User: What is the target?

Advisor: It is a Rap1a immunity protein domain-containing protein from Rhodovastum atsumiense, possibly just one domain of it. The binder is a 120-residue nanobody.

User: Here is the target: MRRLILSAGVLAAALTGAAQAALTPDTFQIRTAGDLVSLCAPSTSDPNAVAAVHMCQGFLVGAYTVLKTDQEANPRLRLFCTPEPPPSRNDAIAAFITWVNADPSRAALPPVDGVVGYLHQAYPCPVQSSAQTRRK

And the starting nanobody: QVQLVESGGGLVQPGGSLRLSCAASGFTFKVSLMSWVRQAPGEGFEWVSSIFLGGKTYDGDSAKGRFTTSRDDAKNTLYLQMSNLQPEDTGVYYCATRSFTIRGLGFTSWGQGTQVTVSS

Computed backbone of the complex, before any changes:
Amino acid sequence: MRRLILSAGVLAAALTGAAQAALTPDTFQIRTAGDLVSLCAPSTSDPNAVAAVHMCQGFLVGAYTVLKTDQEANPRLRLFCTPEPPPSRNDAIAAFITWVNADPSRAALPPVDGVVGYLHQAYPCPVQSSAQTRRK
Amino acid sequence: QVQLVESGGGLVQPGGSLRLSCAASGFTFKVSLMSWVRQAPGEGFEWVSSIFLGGKTYDGDSAKGRFTTSRDDAKNTLYLQMSNLQPEDTGVYYCATRSFTIRGLGFTSWGQGTQVTVSS
Repeated sequence: MRRLILSAGVLAAALTGAAQAALTPDTFQIRTAGDLVSLCAPSTSDPNAVAAVHMCQGFLVGAYTVLKTDQEANPRLRLFCTPEPPPSRNDAIAAFITWVNADPSRAALPPVDGVVGYLHQAYPCPVQSSAQTRRK
Repeated sequence: QVQLVESGGGLVQPGGSLRLSCAASGFTFKVSLMSWVRQAPGEGFEWVSSIFLGGKTYDGDSAKGRFTTSRDDAKNTLYLQMSNLQPEDTGVYYCATRSFTIRGLGFTSWGQGTQVTVSS
């Protein structure tokens, strides 16, 4: 039960009974995007599932807030452009989980770098702002 | 563990071209934000360009119109094609990774650099 998906993070496919790594204190250190995904979609039977989901949501809200502030301070390196209206928090988290799980190399990223990689692909910035720089 | 090795620098005359390479290992290159940074003698570091996953490039003032940044994810290699080089382009060119640190987006790993000298 606590190990429904042993080797594949916390996918919706965990409903098939595939073993999943249990949440451990080390998972809550959030050393990688893979750790973050495990917190965002834990096995519902894990005794730490509620704590994990709250940690994930708090982490993502905090990371996004800092990322937005950081790229406003460096507009030449604007890595993502959030749409208006923005996606719901739940939809964004689900898409982030899907994005990390689509490629094992993404799970190995530091957690905030994983969030940025997702945002970069999901919310690309318009290219037209760079047309003037090519004149020289 | 992370290793970045630049090559392709040298002495060229004004107006010349060089192609710099950076061989990378010890991290997941294809999803990393890679950058070129240069330092002229006696000066601070100047950001030249960056390239992110999917090939999107970001150019500093020195790169616009003259330098092209590219990556080959199959070879874990970052490139800088420089054209119409001028004496002010002289300096050491570094390959670097960027990552988010406690201080924001910073350069987290650097190569040893390759010297580019533009003189007649």

Where do they meet?

Advisor: The site combines helical target residues, including Leu67, Asp70, Val112, Asp113, Val116 and His120, with loops such as Arg76 to Leu79 and Cys125 to Gln128. Numbering runs sequentially along each chain, without an antibody scheme. All structures and binding effects here are computed, not measured.

User: The binder's Phe100, in CDR3, packs against target Leu67, Leu79, Val112 and Val116, and its backbone hydrogen-bonds to Asp113. How is predicted binding affected by F100M?

Advisor: Very negatively. No reliable pose emerges. Methionine is hydrophobic, but its flexible chain probably cannot replace a broad, rigid ring on this patch.

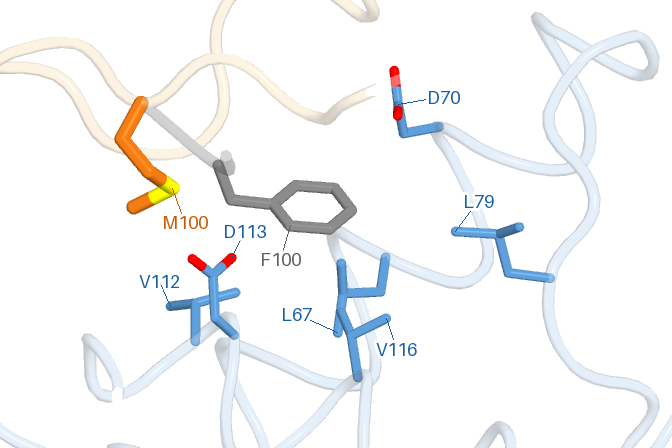
F100M near target Leu67, Leu79, Val112 and Val116, with the old side chain gray, the new one orange and target residues blue. Dashes in these pictures mark polar contacts in a single prediction; the description keeps to bonds found in a majority of the models.

User: True or false: relative to the running best, F100T at that same patch would favor predicted binding.

Advisor: False; it would strongly disfavor it. The model cannot place the binder confidently. Threonine is likely too short to span the patch.

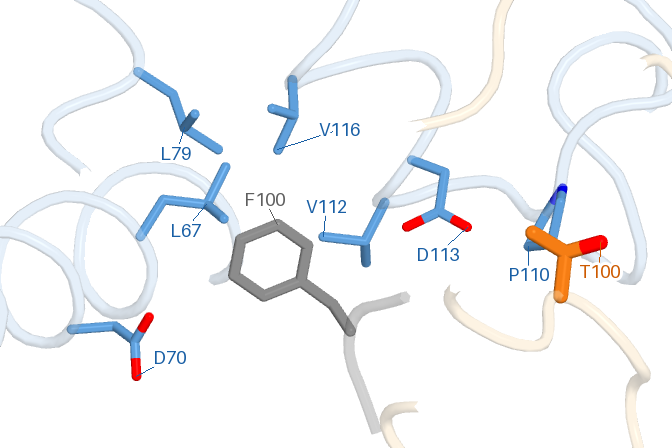
F100T overlaid on the earlier pose, near target Leu67, Val112 and Val116.

User: Does F100L help or hurt in the model?

Advisor: It hurts badly, again leaving no dependable pose. Leucine is greasy but smaller and branched, so hydrophobicity alone seems insufficient.

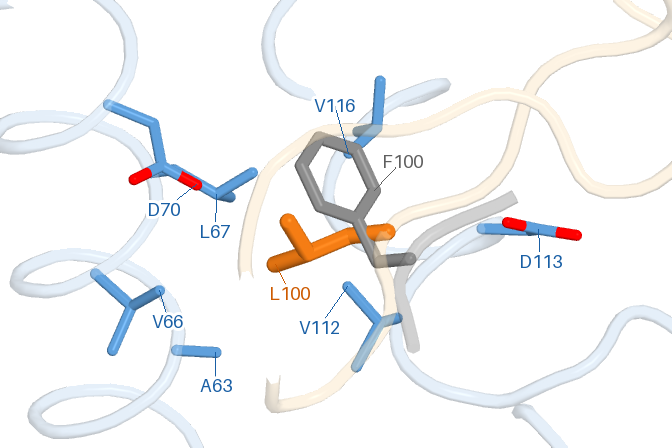
F100L beside target Leu67, Val112 and Val116.

User: The binder's Val31, in CDR1, rests against target Leu109. How does V31T affect predicted binding?

Advisor: Very negatively, and the pose becomes uncertain. Threonine keeps valine's shape but swaps a methyl for a hydroxyl, which probably suits the neighboring leucine poorly.

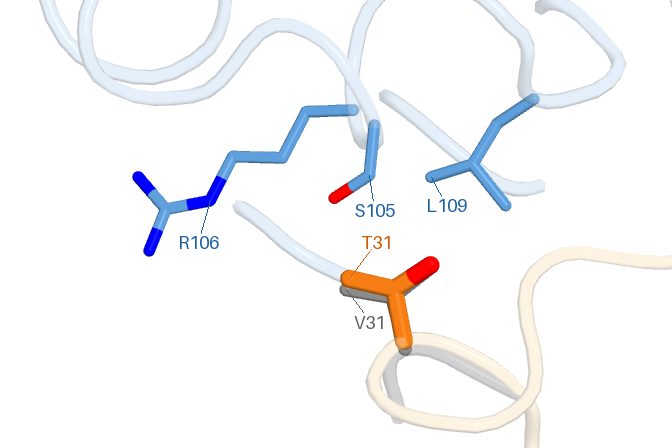
V31T overlaid on the earlier pose, near target Ser105, Arg106 and Leu109.

User: Back to the binder's Phe100 and its hydrophobic patch. True or false: F100N would improve predicted binding.

Advisor: False; it would weaken it greatly, with no convincing pose. A small polar amide presumably leaves the patch uncovered.

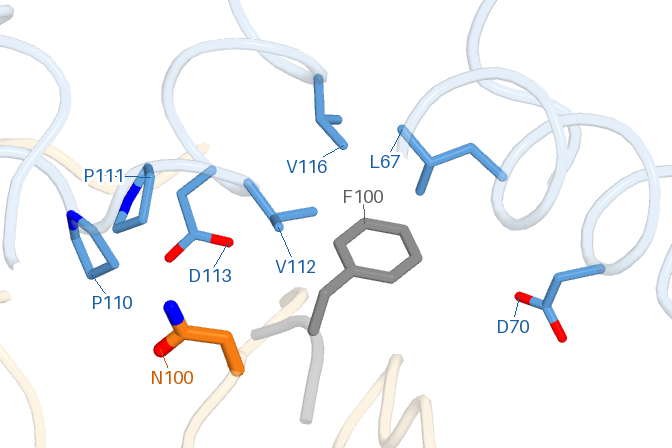
F100N near target Leu67, Asp70, Val112 and Val116.

User: The binder's Tyr58, in CDR2, lies against target Leu77 and Leu79. Is Y58H expected to help or hurt?

Advisor: To hurt, by a lot. The binder finds no trustworthy placement. Histidine's smaller, more polar ring may cover those leucines poorly.

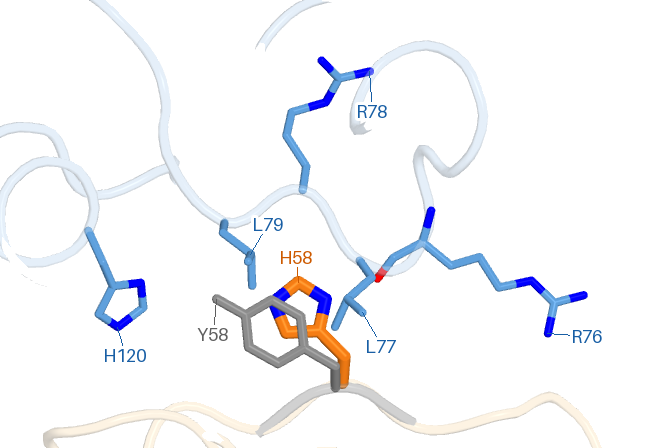
Y58H overlaid on the earlier pose, near target Leu77, Leu79 and His120.

User: In the binder's CDR2, Phe52 packs against target Leu79, Val116, Gly117 and His120, Lys56 meets His120, and Asp59 grazes Arg76. How is predicted binding affected by F52L/K56V/D59E?

Advisor: Very negatively, with no settled pose. Shrinking the side chains around His120 could be responsible, but this round cannot single out any mutation.

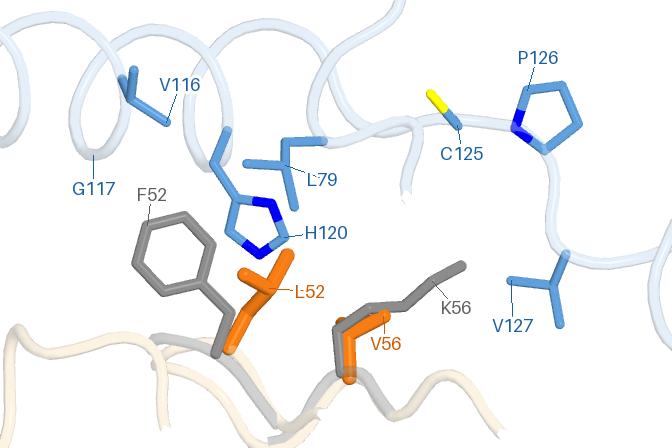
F52L and K56V overlaid on the earlier pose, near target Leu79, Val116 and His120.

User: The binder's Gly104, in CDR3, only brushes target Asp70. True or false: G104T would favor predicted binding.

Advisor: False; it would strongly disfavor it. Thr104 makes no lasting contact, and the pose shifts, separating binder Thr28 from target Ser105 and binder Leu105 from target Leu77. The loop may need glycine's backbone freedom. The starting design remains the running best.

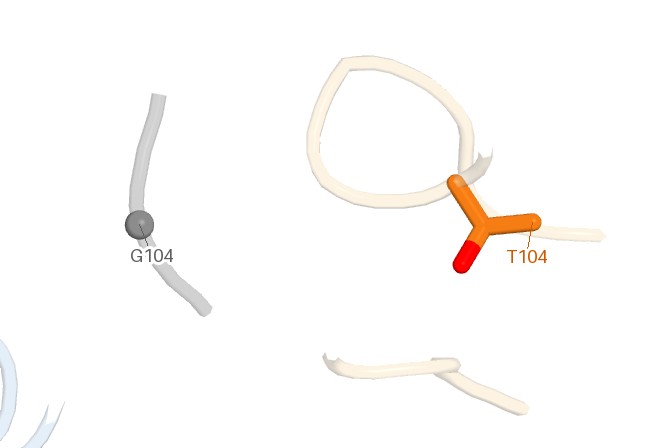
G104T with the old binder overlaid on the new pose, and no target residue close enough to draw.

User: Does F100Y, on the patch around target Leu67 and Val116, help or hurt predicted binding?

Advisor: It helps, and becomes the running best. Binder Tyr100 loses target Leu79 but keeps Leu67, Val112, Val116 and the backbone bond to Asp113, and gains a hydrogen bond to Asp70. The ring likely preserves the fit while its hydroxyl reaches the acid at the patch's edge.

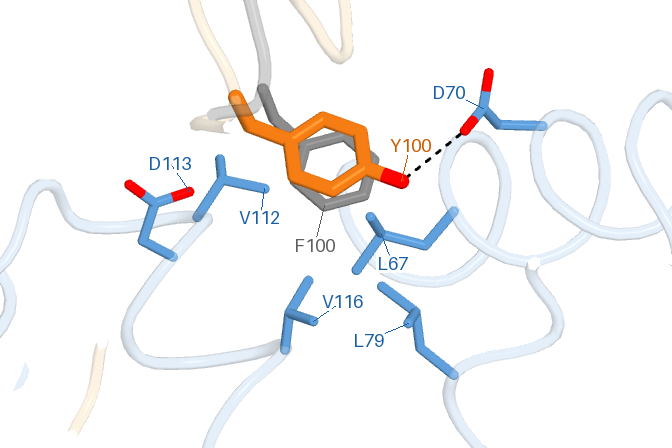
F100Y among target Leu67, Asp70, Val112 and Val116.

User: The binder's Gly104 now has no consistent target contact. How does G104P affect predicted binding?

Advisor: Negatively. Pro104 packs against target Val66. Elsewhere, binder Arg98 forms a salt bridge with target Asp70, Thr101 meets target Pro110, and Tyr100 regains target Leu79 but loses its bond to Asp70. Proline probably reshapes the loop at a cost the added contacts cannot repay.

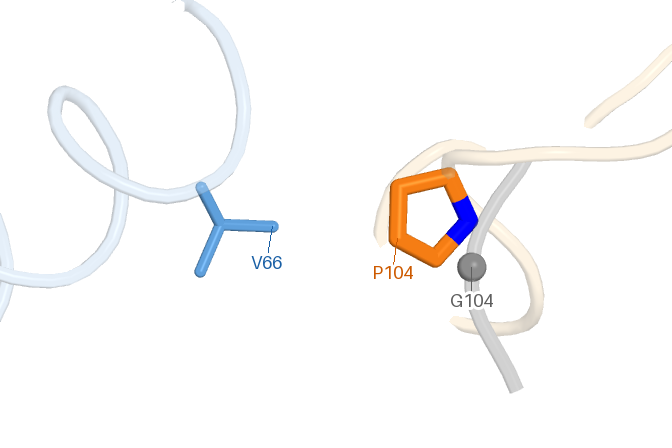
G104P beside target Val66.

User: The binder's Lys56 leans on target His120. True or false: K56R would favor predicted binding over the running best.

Advisor: True, and it is carried forward. Arg56 keeps that packing and hydrogen-bonds to the backbone of target Cys125. Its longer reach and extra donors plausibly suit the loop's carbonyls.

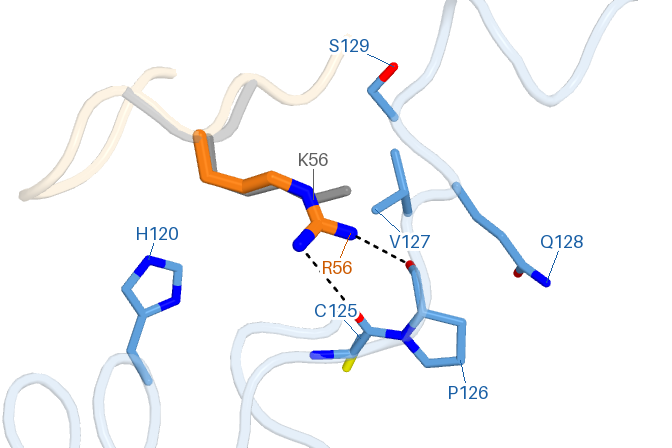
K56R near target His120, Cys125, Pro126 and Val127.

User: Binder Lys30 forms a salt bridge with target Asp103, binder Val31 touches target Leu109, and binder Thr57 has no regular partner. Does K30R/V31L/T57E help or hurt in the model?

Advisor: It helps, and all three join the running best. Arg30 keeps the salt bridge, Leu31 spreads across target Ser105, Arg106 and Leu109, and Glu57 stays unengaged. Binder Trp47 gains target Leu77, while binder Thr28 and Phe52 lose target Ser105 and Leu79, respectively. Leucine's wider coverage may contribute, but no mutation is isolated.

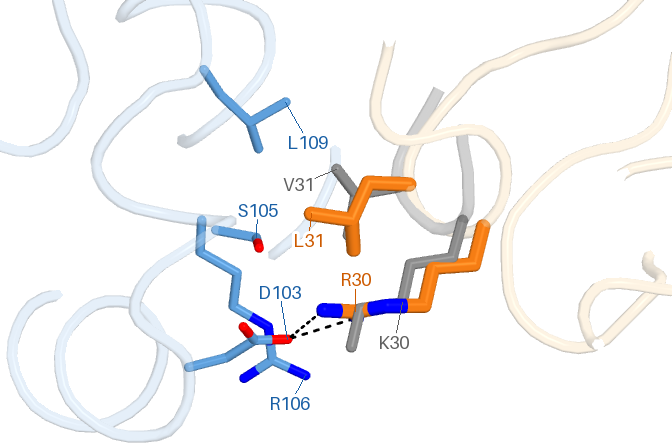
K30R and V31L near target Asp103, Ser105, Arg106 and Leu109.

User: The binder's Ser50, in CDR2, just reaches target Leu77. How is predicted binding affected by S50Q?

Advisor: Negatively, so it is dropped. Gln50 only skims target Leu77 and Leu79. Binder Lys64 moves away from the like-charged target Arg76, but binder Tyr100 loses its bond to target Asp70. The bulkier polar side chain may disturb the fit.

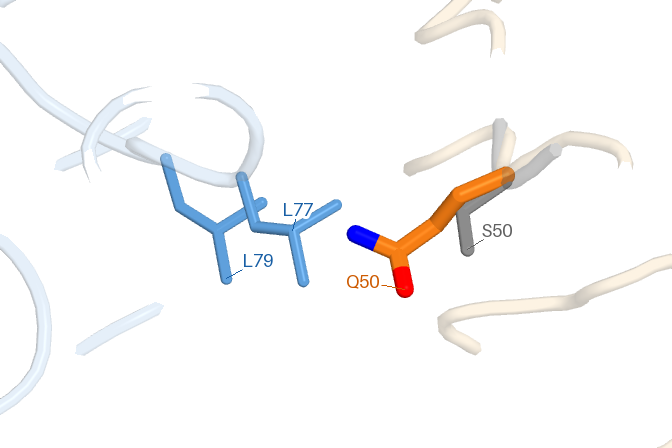
S50Q beside target Leu77 and Leu79.

User: Binder Tyr58 now packs against target Leu77, Leu79 and His120, and hydrogen-bonds to His120. True or false: Y58F would favor predicted binding.

Advisor: False; it would disfavor it. Phe58 keeps the packing but loses the hydrogen bond. Binder Leu33 and Phe52 gain target Leu79, and Arg98 pairs with target Asp70 as Tyr100 loses its bond there. Given the histidine result, position 58 seems to need both tyrosine's ring and its hydroxyl.

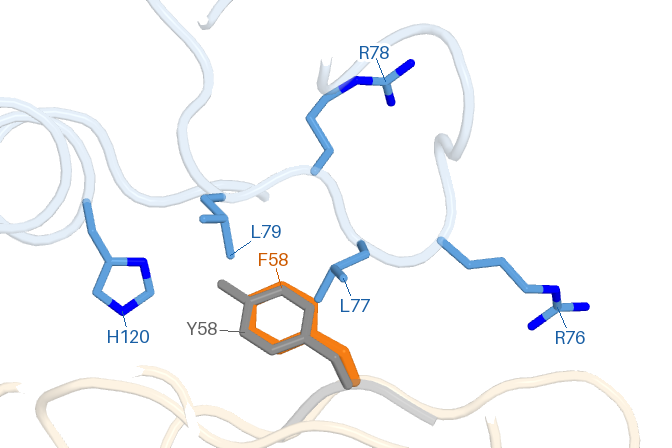
Y58F near target Leu77, Leu79 and His120.

User: The binder's Arg98, in CDR3, makes only glancing contact with target Leu77. Does R98I help or hurt predicted binding?

Advisor: It hurts greatly. Ile98 still just grazes Leu77, but the pose shifts. Binder Trp47 and Leu53 lose target Leu77 and Gln121, respectively, despite new contacts from binder Leu33, Tyr58 and Tyr100. Direct contacts don't explain this; arginine may support the loop's shape.

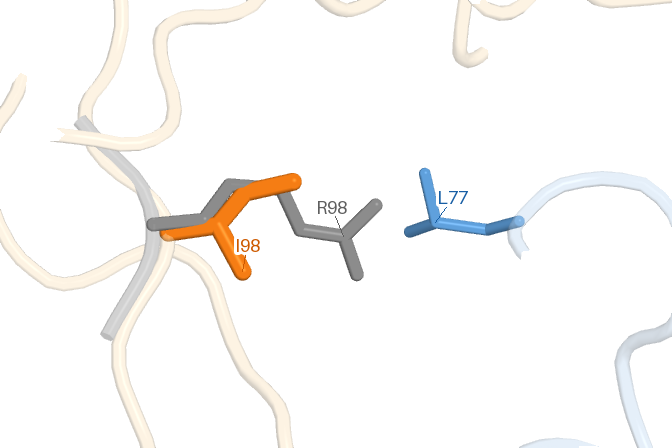
R98I beside target Leu77.

User: Binder Tyr100 covers target Leu67, Val112 and Val116 and bonds to Asp70 and Asp113. How does Y100R affect predicted binding?

Advisor: Very negatively, and no credible pose remains. Arginine could in principle pair with those acids, but the hydrophobic surface between them apparently needs an aromatic ring.

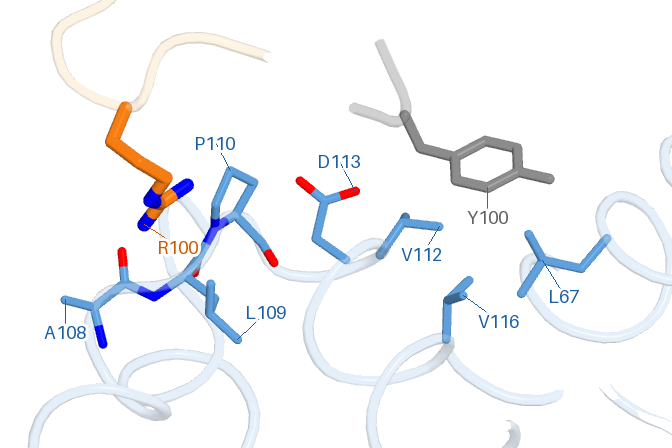
Y100R overlaid on the earlier pose, near target Leu67, Val112, Asp113 and Val116.

User: Which design is best overall?

Advisor: The one carrying K30R/V31L/K56R/T57E/F100Y. It is predicted to bind far better than the start, with a confidently modelled interface.

Its sequence is: QVQLVESGGGLVQPGGSLRLSCAASGFTFRLSLMSWVRQAPGEGFEWVSSIFLGGREYDGDSAKGRFTTSRDDAKNTLYLQMSNLQPEDTGVYYCATRSYTIRGLGFTSWGQGTQVTVSS

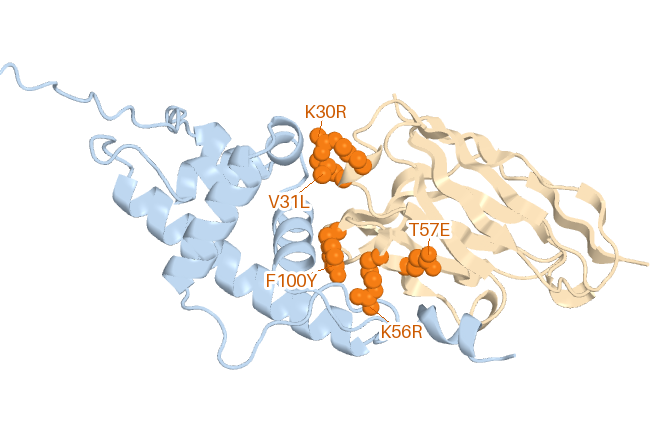
The final complex, with the target pale blue, the binder pale orange and side chains that differ from the start as orange spheres.

User: What does this target want from a binder?

Advisor: The predictions favor an aromatic ring at binder position 100, preferably tyrosine, covering target Leu67, Val112 and Val116 while bonding to Asp70. They also favor binder Tyr58 against target Leu77, Leu79 and His120, and binder Arg56 reaching the target backbone at Cys125 and Pro126. Position 31 appears to want a hydrophobic side chain against target Leu109.

The best model also keeps binder Phe52 and Leu53 around target His120, binder Ser99 bonded to target Asp113, and salt bridges from binder Arg30 and Asp61 to target Asp103 and Arg76, though none is tested alone.

In the binder, the predictions argue against nonaromatic residues at 100, histidine or phenylalanine at 58, and threonine at 31. They also favor leaving Ser50, Arg98 and Gly104 alone: these hardly touch the target, yet every replacement tried weakens predicted binding.